Mutating a nanobody against a Halococcus metal-binding protein

The starting design was a 117-residue nanobody set against a largely helical metal-binding protein from Halococcus. Every structure and binding effect described here was calculated, and none was measured.

Target sequence: MRKDESIQVHALLRAMKQHVEIEYGIDAEAFEEYDELVVQPEHVFAKKGKHQEALMLLAEKIADALAKSGSYSSDEDKEKREPIPA

Starting nanobody: QVQLQESGGGLVQAGGSLRLSCAASGSLSSNVINGWYRQAPGKQRELVAVIFGSFAAYADSVKGRFTISRDNAKNTVYLQMDSLRPEDTAVYYCNAIDLGPPPRLYWGQGTQVTVSS

This is the structural model for those sequences.
Amino acid sequence: MRKDESIQVHALLRAMKQHVEIEYGIDAEAFEEYDELVVQPEHVFAKKGKHQEALMLLAEKIADALAKSGSYSSDEDKEKREPIPA
Amino acid sequence: QVQLQESGGGLVQAGGSLRLSCAASGSLSSNVINGWYRQAPGKQRELVAVIFGSFAAYADSVKGRFTISRDNAKNTVYLQMDSLRPEDTAVYYCNAIDLGPPPRLYWGQGTQVTVSS
């Protein structure tokens, strides 16, 4: 995938992260690891791989936030969502 | 209601290949993030691959060996796993984040992948 496409998808997922934060009243700590990344969508000189790493983190944190807010569609989905920390 | 069903798991020798499928039933929006996670015994679940639109990304541990893809006509997401190692042994789960509104999260029930030496 081209670098400019990776940046566009990164920007879209950050916007979706913001929608999830507002819609479900998510604590700012849920996305702290992402928010503290040096590479954000506007950093167009960063390598494509850094934008891809940020996207992996965003996808994971959006899923975690939805799990904690109870936005699952079924009880089976709830049971699979949150591993117990070791 | 959307249900996800994984298939394609099994026992394979190291160096071999498997293709996992994640078929969705029901209505998803046009904006869905699909992911493959895995959980080995005694470990935390980890995200190994994600796809959104034409974009795909991978955990470092699987880059160059795993490929995520989506067939929109079949409403199915795939994980092609090549050059498998014993360390890839885990239950593999697919998920879907339907971006909505409202955003919804769906999980499959998982499929076992066992890589023998």

Residues are numbered sequentially along each chain, without an antibody numbering scheme. The interface was mostly hydrophobic. The nanobody's I33, F52 and F55 covered a target patch including M1, V9, L12 and L13, while its L47, V50 and A57 gathered around target M56. In CDR3, I97, L99, P103 and L105 lay across target M16, V20, Y24, I62, A63, L66 and A67. Each mutant was built on and compared with the best design so far, called the reference. Mutated positions always belong to the nanobody.

The first mutant, V to A at position 50 in CDR2, was predicted to destabilize the complex greatly. Valine had rested against target M56, and the mutant could not be placed reliably. Removing two methyl groups probably left a gap in the hydrophobic interface.

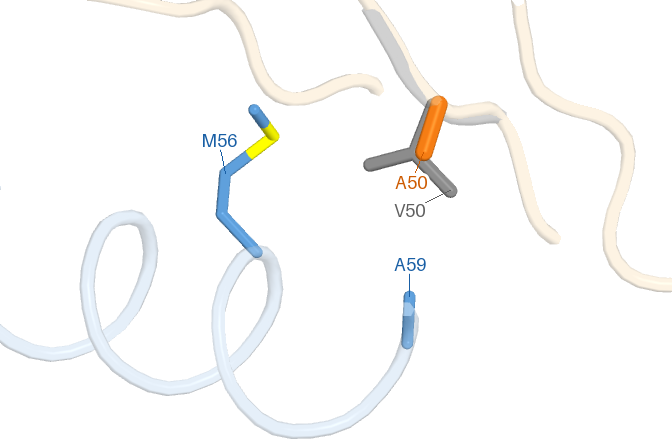
V to A at position 50, overlaid on the reference pose near target M56 and A59, with the old side chain gray, the new one orange and target residues blue. Only one of the repeated predictions is pictured each time, with dashes for its possible hydrogen bonds; the discussion ignores those that don't recur across predictions.

Combining A to T at position 57 with N to Y at position 95 also gave a large predicted destabilization. A57 had contacted target M56, and N95 had grazed target A63. Tyrosine may have crowded the interface, but without a dependable pose neither mutation could be singled out.

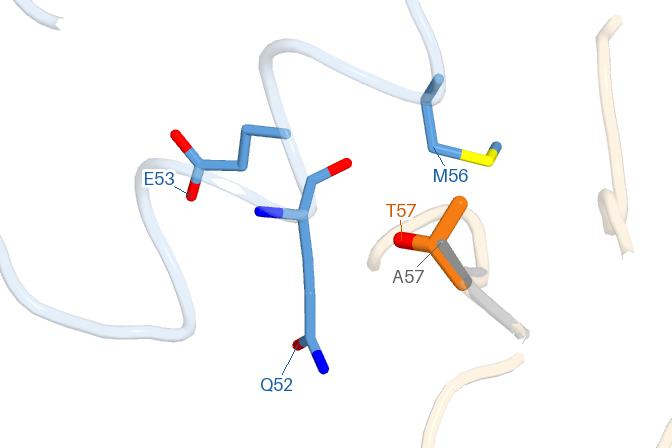
A to T at position 57, overlaid on the reference pose near target Q52, E53 and M56.

A to F at position 59, together with Y to H at position 106, was predicted to destabilize the complex. A59 had only brushed target M56, and Y106 had no lasting partner. The mutant's placement was uncertain, and these sparse contacts did not explain the loss.

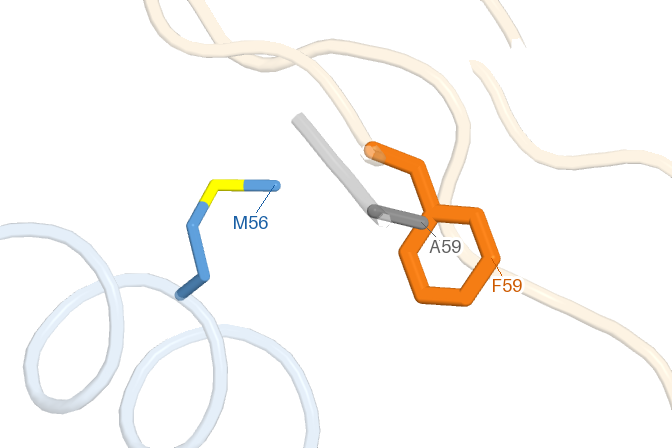
A to F at position 59, near target M56.

Y to W at position 106 left predicted stability about the same. The larger ring reached target S73, and nanobody R45 formed a salt bridge with target D64, but nanobody F52 lost target V9. New contacts thus did not guarantee a benefit.

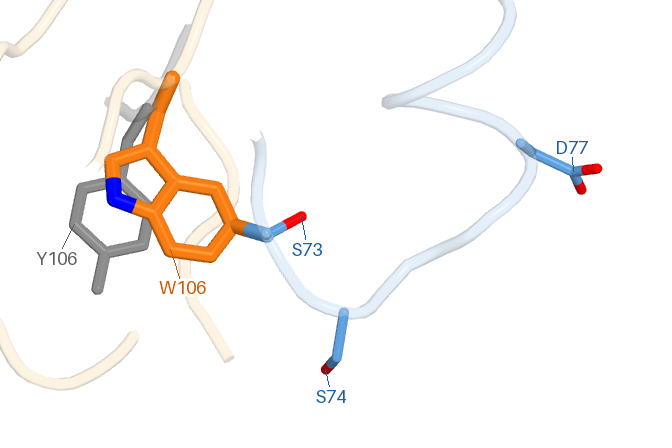
Y to W at position 106, near target S73, S74 and D77.

Pairing G to R at position 53 with S to G at position 54 destabilized the modelled complex. G53 had no steady contact, S54 just reached target M1, and the mutant gave no trustworthy pose. Moving a glycine can change a loop's preferred shape, which may have disturbed CDR2.

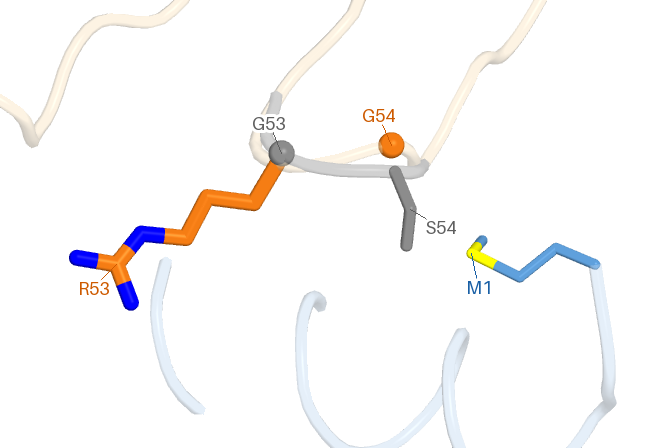
G to R at position 53 and S to G at position 54, overlaid on the reference pose near target M1.

L to V at position 99 was likewise predicted to be destabilizing. Leucine had lain against target M16. The mutant's pose was unresolved, but the shorter valine plausibly fell short of that methionine.

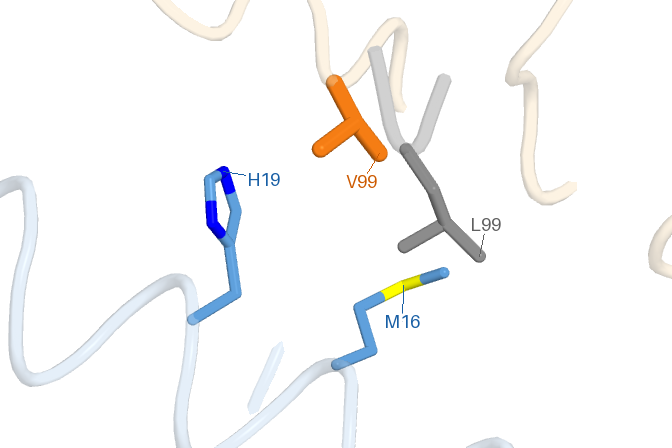
L to V at position 99, near target M16 and H19.

N to I at position 31, with R to Y at position 104, was predicted to stabilize the complex. Position 31 made no steady contact before or after. Whereas R104 had skimmed target L66, Y104 lay along the target's S71, Y72 and S73 loop and hydrogen-bonded to the Y72 backbone. Nanobody L105 gained backbone hydrogen bonds with target S71 and S73, and nanobody D60 no longer sat near the like-charged target E53. The contacts pointed to position 104, although neither mutation was tested alone. This mutant became the reference.

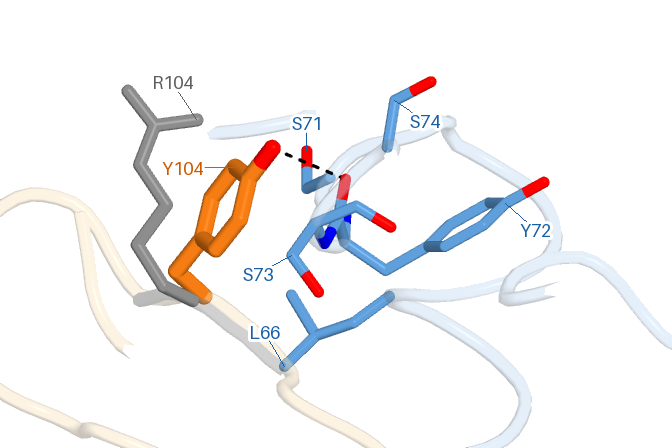
R to Y at position 104, near target L66 and S71 to S74.

The next mutant carried I to Y at position 33 and Y to R at position 104, and was predicted to destabilize the complex severely. No credible pose emerged. It gave up the tyrosine lying along the target loop and put a bulky ring where isoleucine had met target L13. Since the starting design had accommodated R104, crowding at position 33 may have contributed.

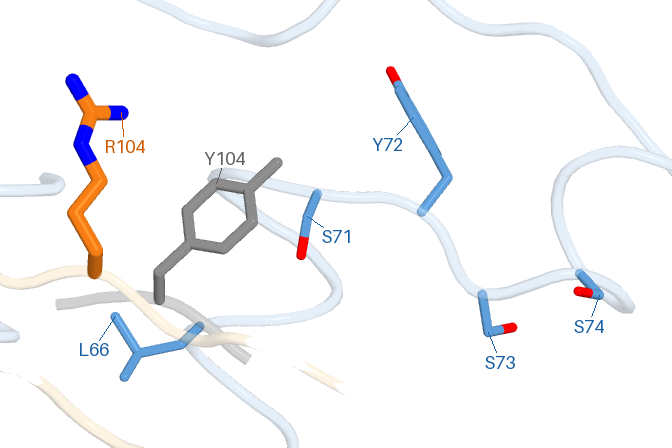
Y to R at position 104, near target L66 and S71 to S74.

A to L at position 57 stabilized the predicted complex. Alanine had reached only target M56, while leucine also met M1, Q52 and L55. Nanobody F55 lost target Q52 and P103 lost target L66, so the surrounding packing changed too. The mutant replaced the reference.

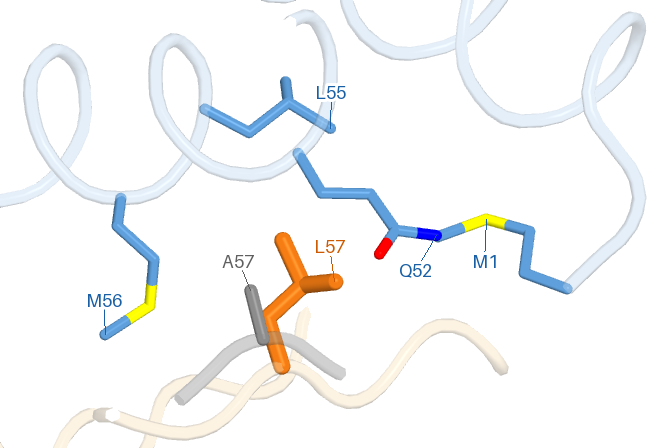
A to L at position 57, near target M1, Q52, L55 and M56.

With Y to F at position 58, predicted stability hardly moved. Both rings merely grazed target M56, suggesting that the hydroxyl mattered little. The reference was kept.

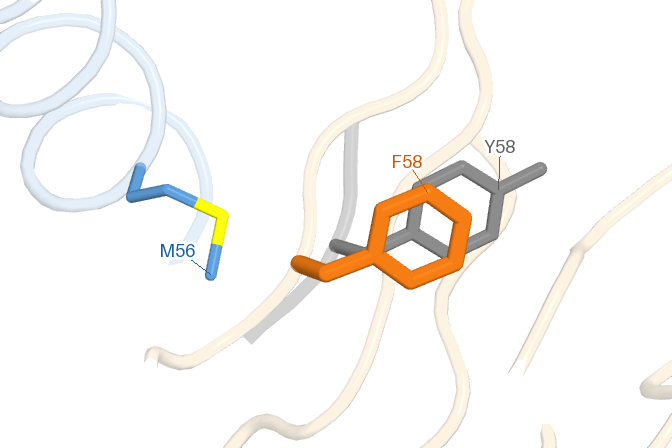
Y to F at position 58, near target M56.

F to W at position 55 was predicted to destabilize the complex. Tryptophan kept contact with target M1 and V9 but lost E5, and the nanobody shifted. The larger ring apparently could not fit without moving its surroundings.

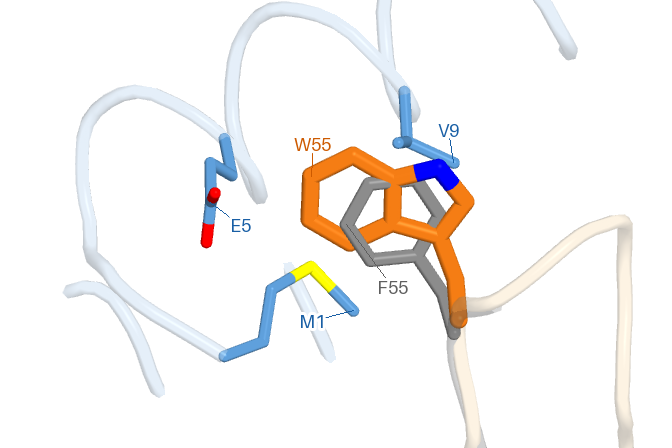
F to W at position 55, near target M1, E5 and V9.

L to P at position 105 brought a large predicted destabilization. Leucine had nestled among target A63, L66, A67 and Y72 while its backbone bonded to S71 and S73. Proline lacks an amide hydrogen and restricts the backbone, so it probably disrupted both roles. No reliable pose was found.

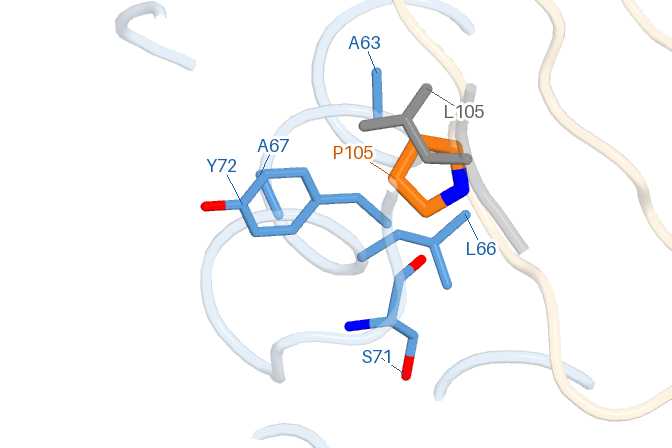
L to P at position 105, overlaid on the reference pose near target A63, L66, A67, S71 and Y72.

F to M at position 52, alongside Y to M at position 58, had little predicted effect. M52 covered target V9, L12 and L13 as phenylalanine had, and position 58 remained peripheral. This patch seemed to accept a flexible hydrophobic chain as readily as a ring.

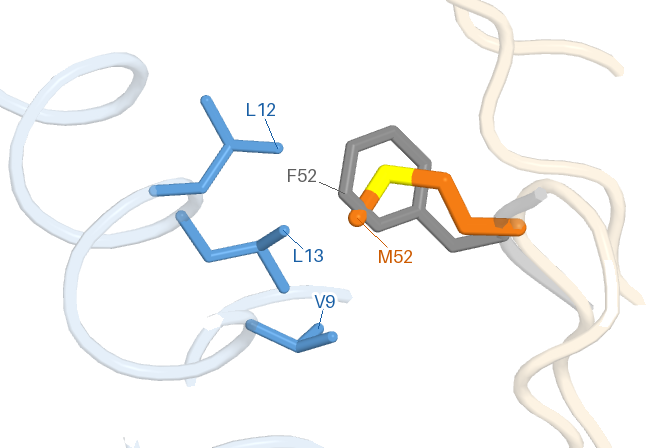
F to M at position 52, near target V9, L12 and L13.

L to G at position 57 was predicted to stabilize the complex. Glycine surrendered leucine's contacts and only brushed target M56. Elsewhere, nanobody I33 gained target A59, L47 gained target E60, and F55 regained target Q52 while losing V9. Because both leucine and glycine had outperformed alanine, size alone could not explain this position; how the neighbors settled may have mattered more. G57 was carried forward.

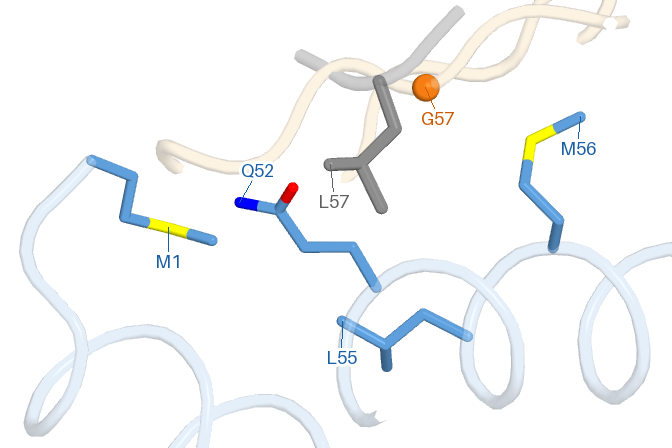
L to G at position 57, near target M1, Q52, L55 and M56.

L to I at position 105 destabilized the computed complex. Isoleucine lost target A67 and the backbone bonds to S71 and S73, and nanobody Y104 and W107 also lost hydrogen bonds to that loop. Branching next to the backbone probably spoiled the alignment of the two chains.

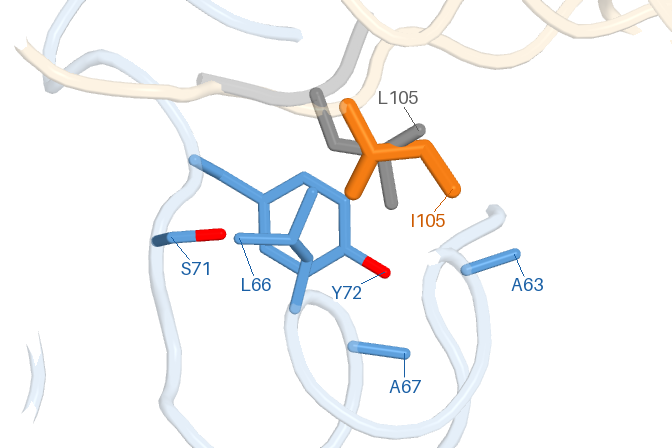
L to I at position 105, near target A63, L66, A67, S71 and Y72.

Y to F at position 104 made no appreciable difference to predicted stability. The ring still lay along target S71, Y72 and S73, so the lost hydrogen bond to Y72 appeared dispensable.

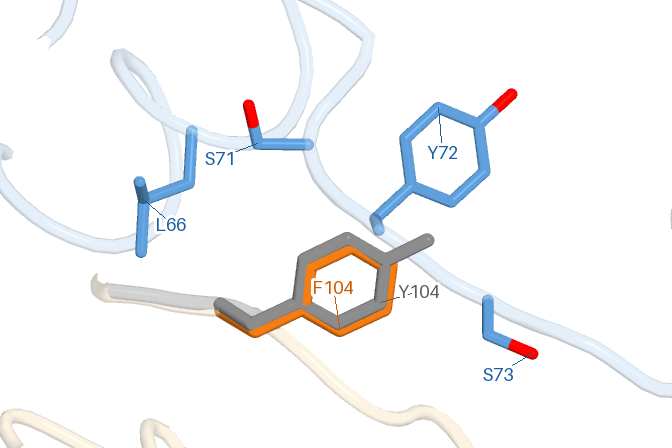
Y to F at position 104, near target L66, S71, Y72 and S73.

Together, S to I at position 54 and P to K at position 102 were predicted to stabilize the complex. Serine had scarcely reached target M1 and V9, whereas isoleucine pressed against both and E5. Lysine lay against target Y24, which proline had only skimmed. Nanobody I31 also gained target M16, and the G100 backbone bonded to target H19. Either mutation could have helped by burying more nonpolar surface, and both entered the reference.

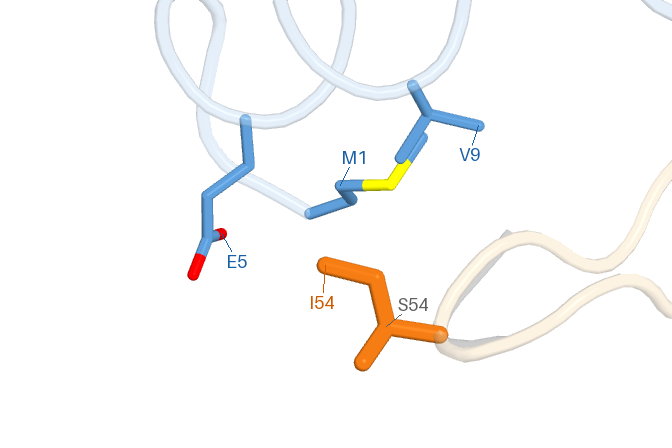
S to I at position 54, near target M1, E5 and V9.

Y to L at position 104 left the complex about as stable in the prediction. Leucine touched the target loop only lightly, and nanobody L105 lost its bond to target S73. The thinner contacts did not account for this tolerance, but a ring appeared unnecessary here.

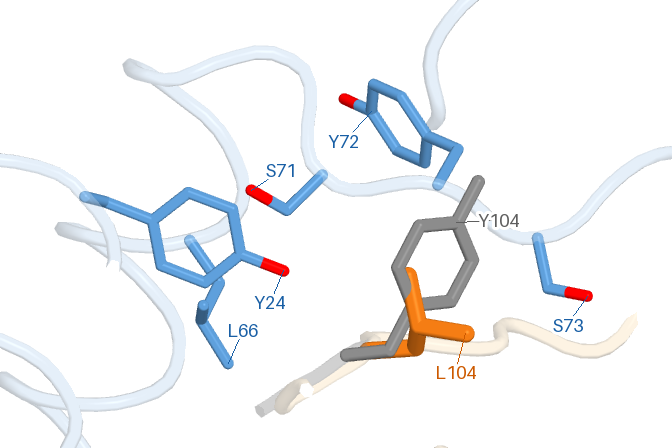
Y to L at position 104, near target Y24, L66, S71, Y72 and S73.

The best design therefore carried I31, I54, G57, K102 and Y104. It had a confidently modelled interface and was predicted to form a far more stable complex than the starting nanobody.

Final nanobody: QVQLQESGGGLVQAGGSLRLSCAASGSLSSIVINGWYRQAPGKQRELVAVIFGIFAGYADSVKGRFTISRDNAKNTVYLQMDSLRPEDTAVYYCNAIDLGPKPYLYWGQGTQVTVSS

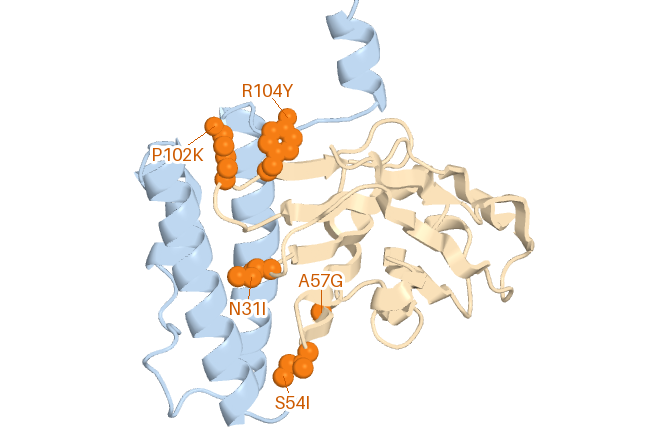
The final complex, with the target pale blue, the nanobody pale orange and side chains that differ from the start as orange spheres.

For this target, the predictions favored close hydrophobic cover of the helices: valine at nanobody position 50 against target M56, phenylalanine or methionine at 52 against V9, L12 and L13, phenylalanine at 55 near M1, and leucine at 99 against M16. They favored leucine at 105, with its backbone paired to target S71 and S73, beside tyrosine, phenylalanine or leucine at 104. Glycine did best at 57, and I54 and K102 were favored as a pair. The changes to avoid were shortening V50 or L99, enlarging F55 to tryptophan, and placing proline or isoleucine at 105, with tyrosine at 33 or 95 suspect only from double mutants.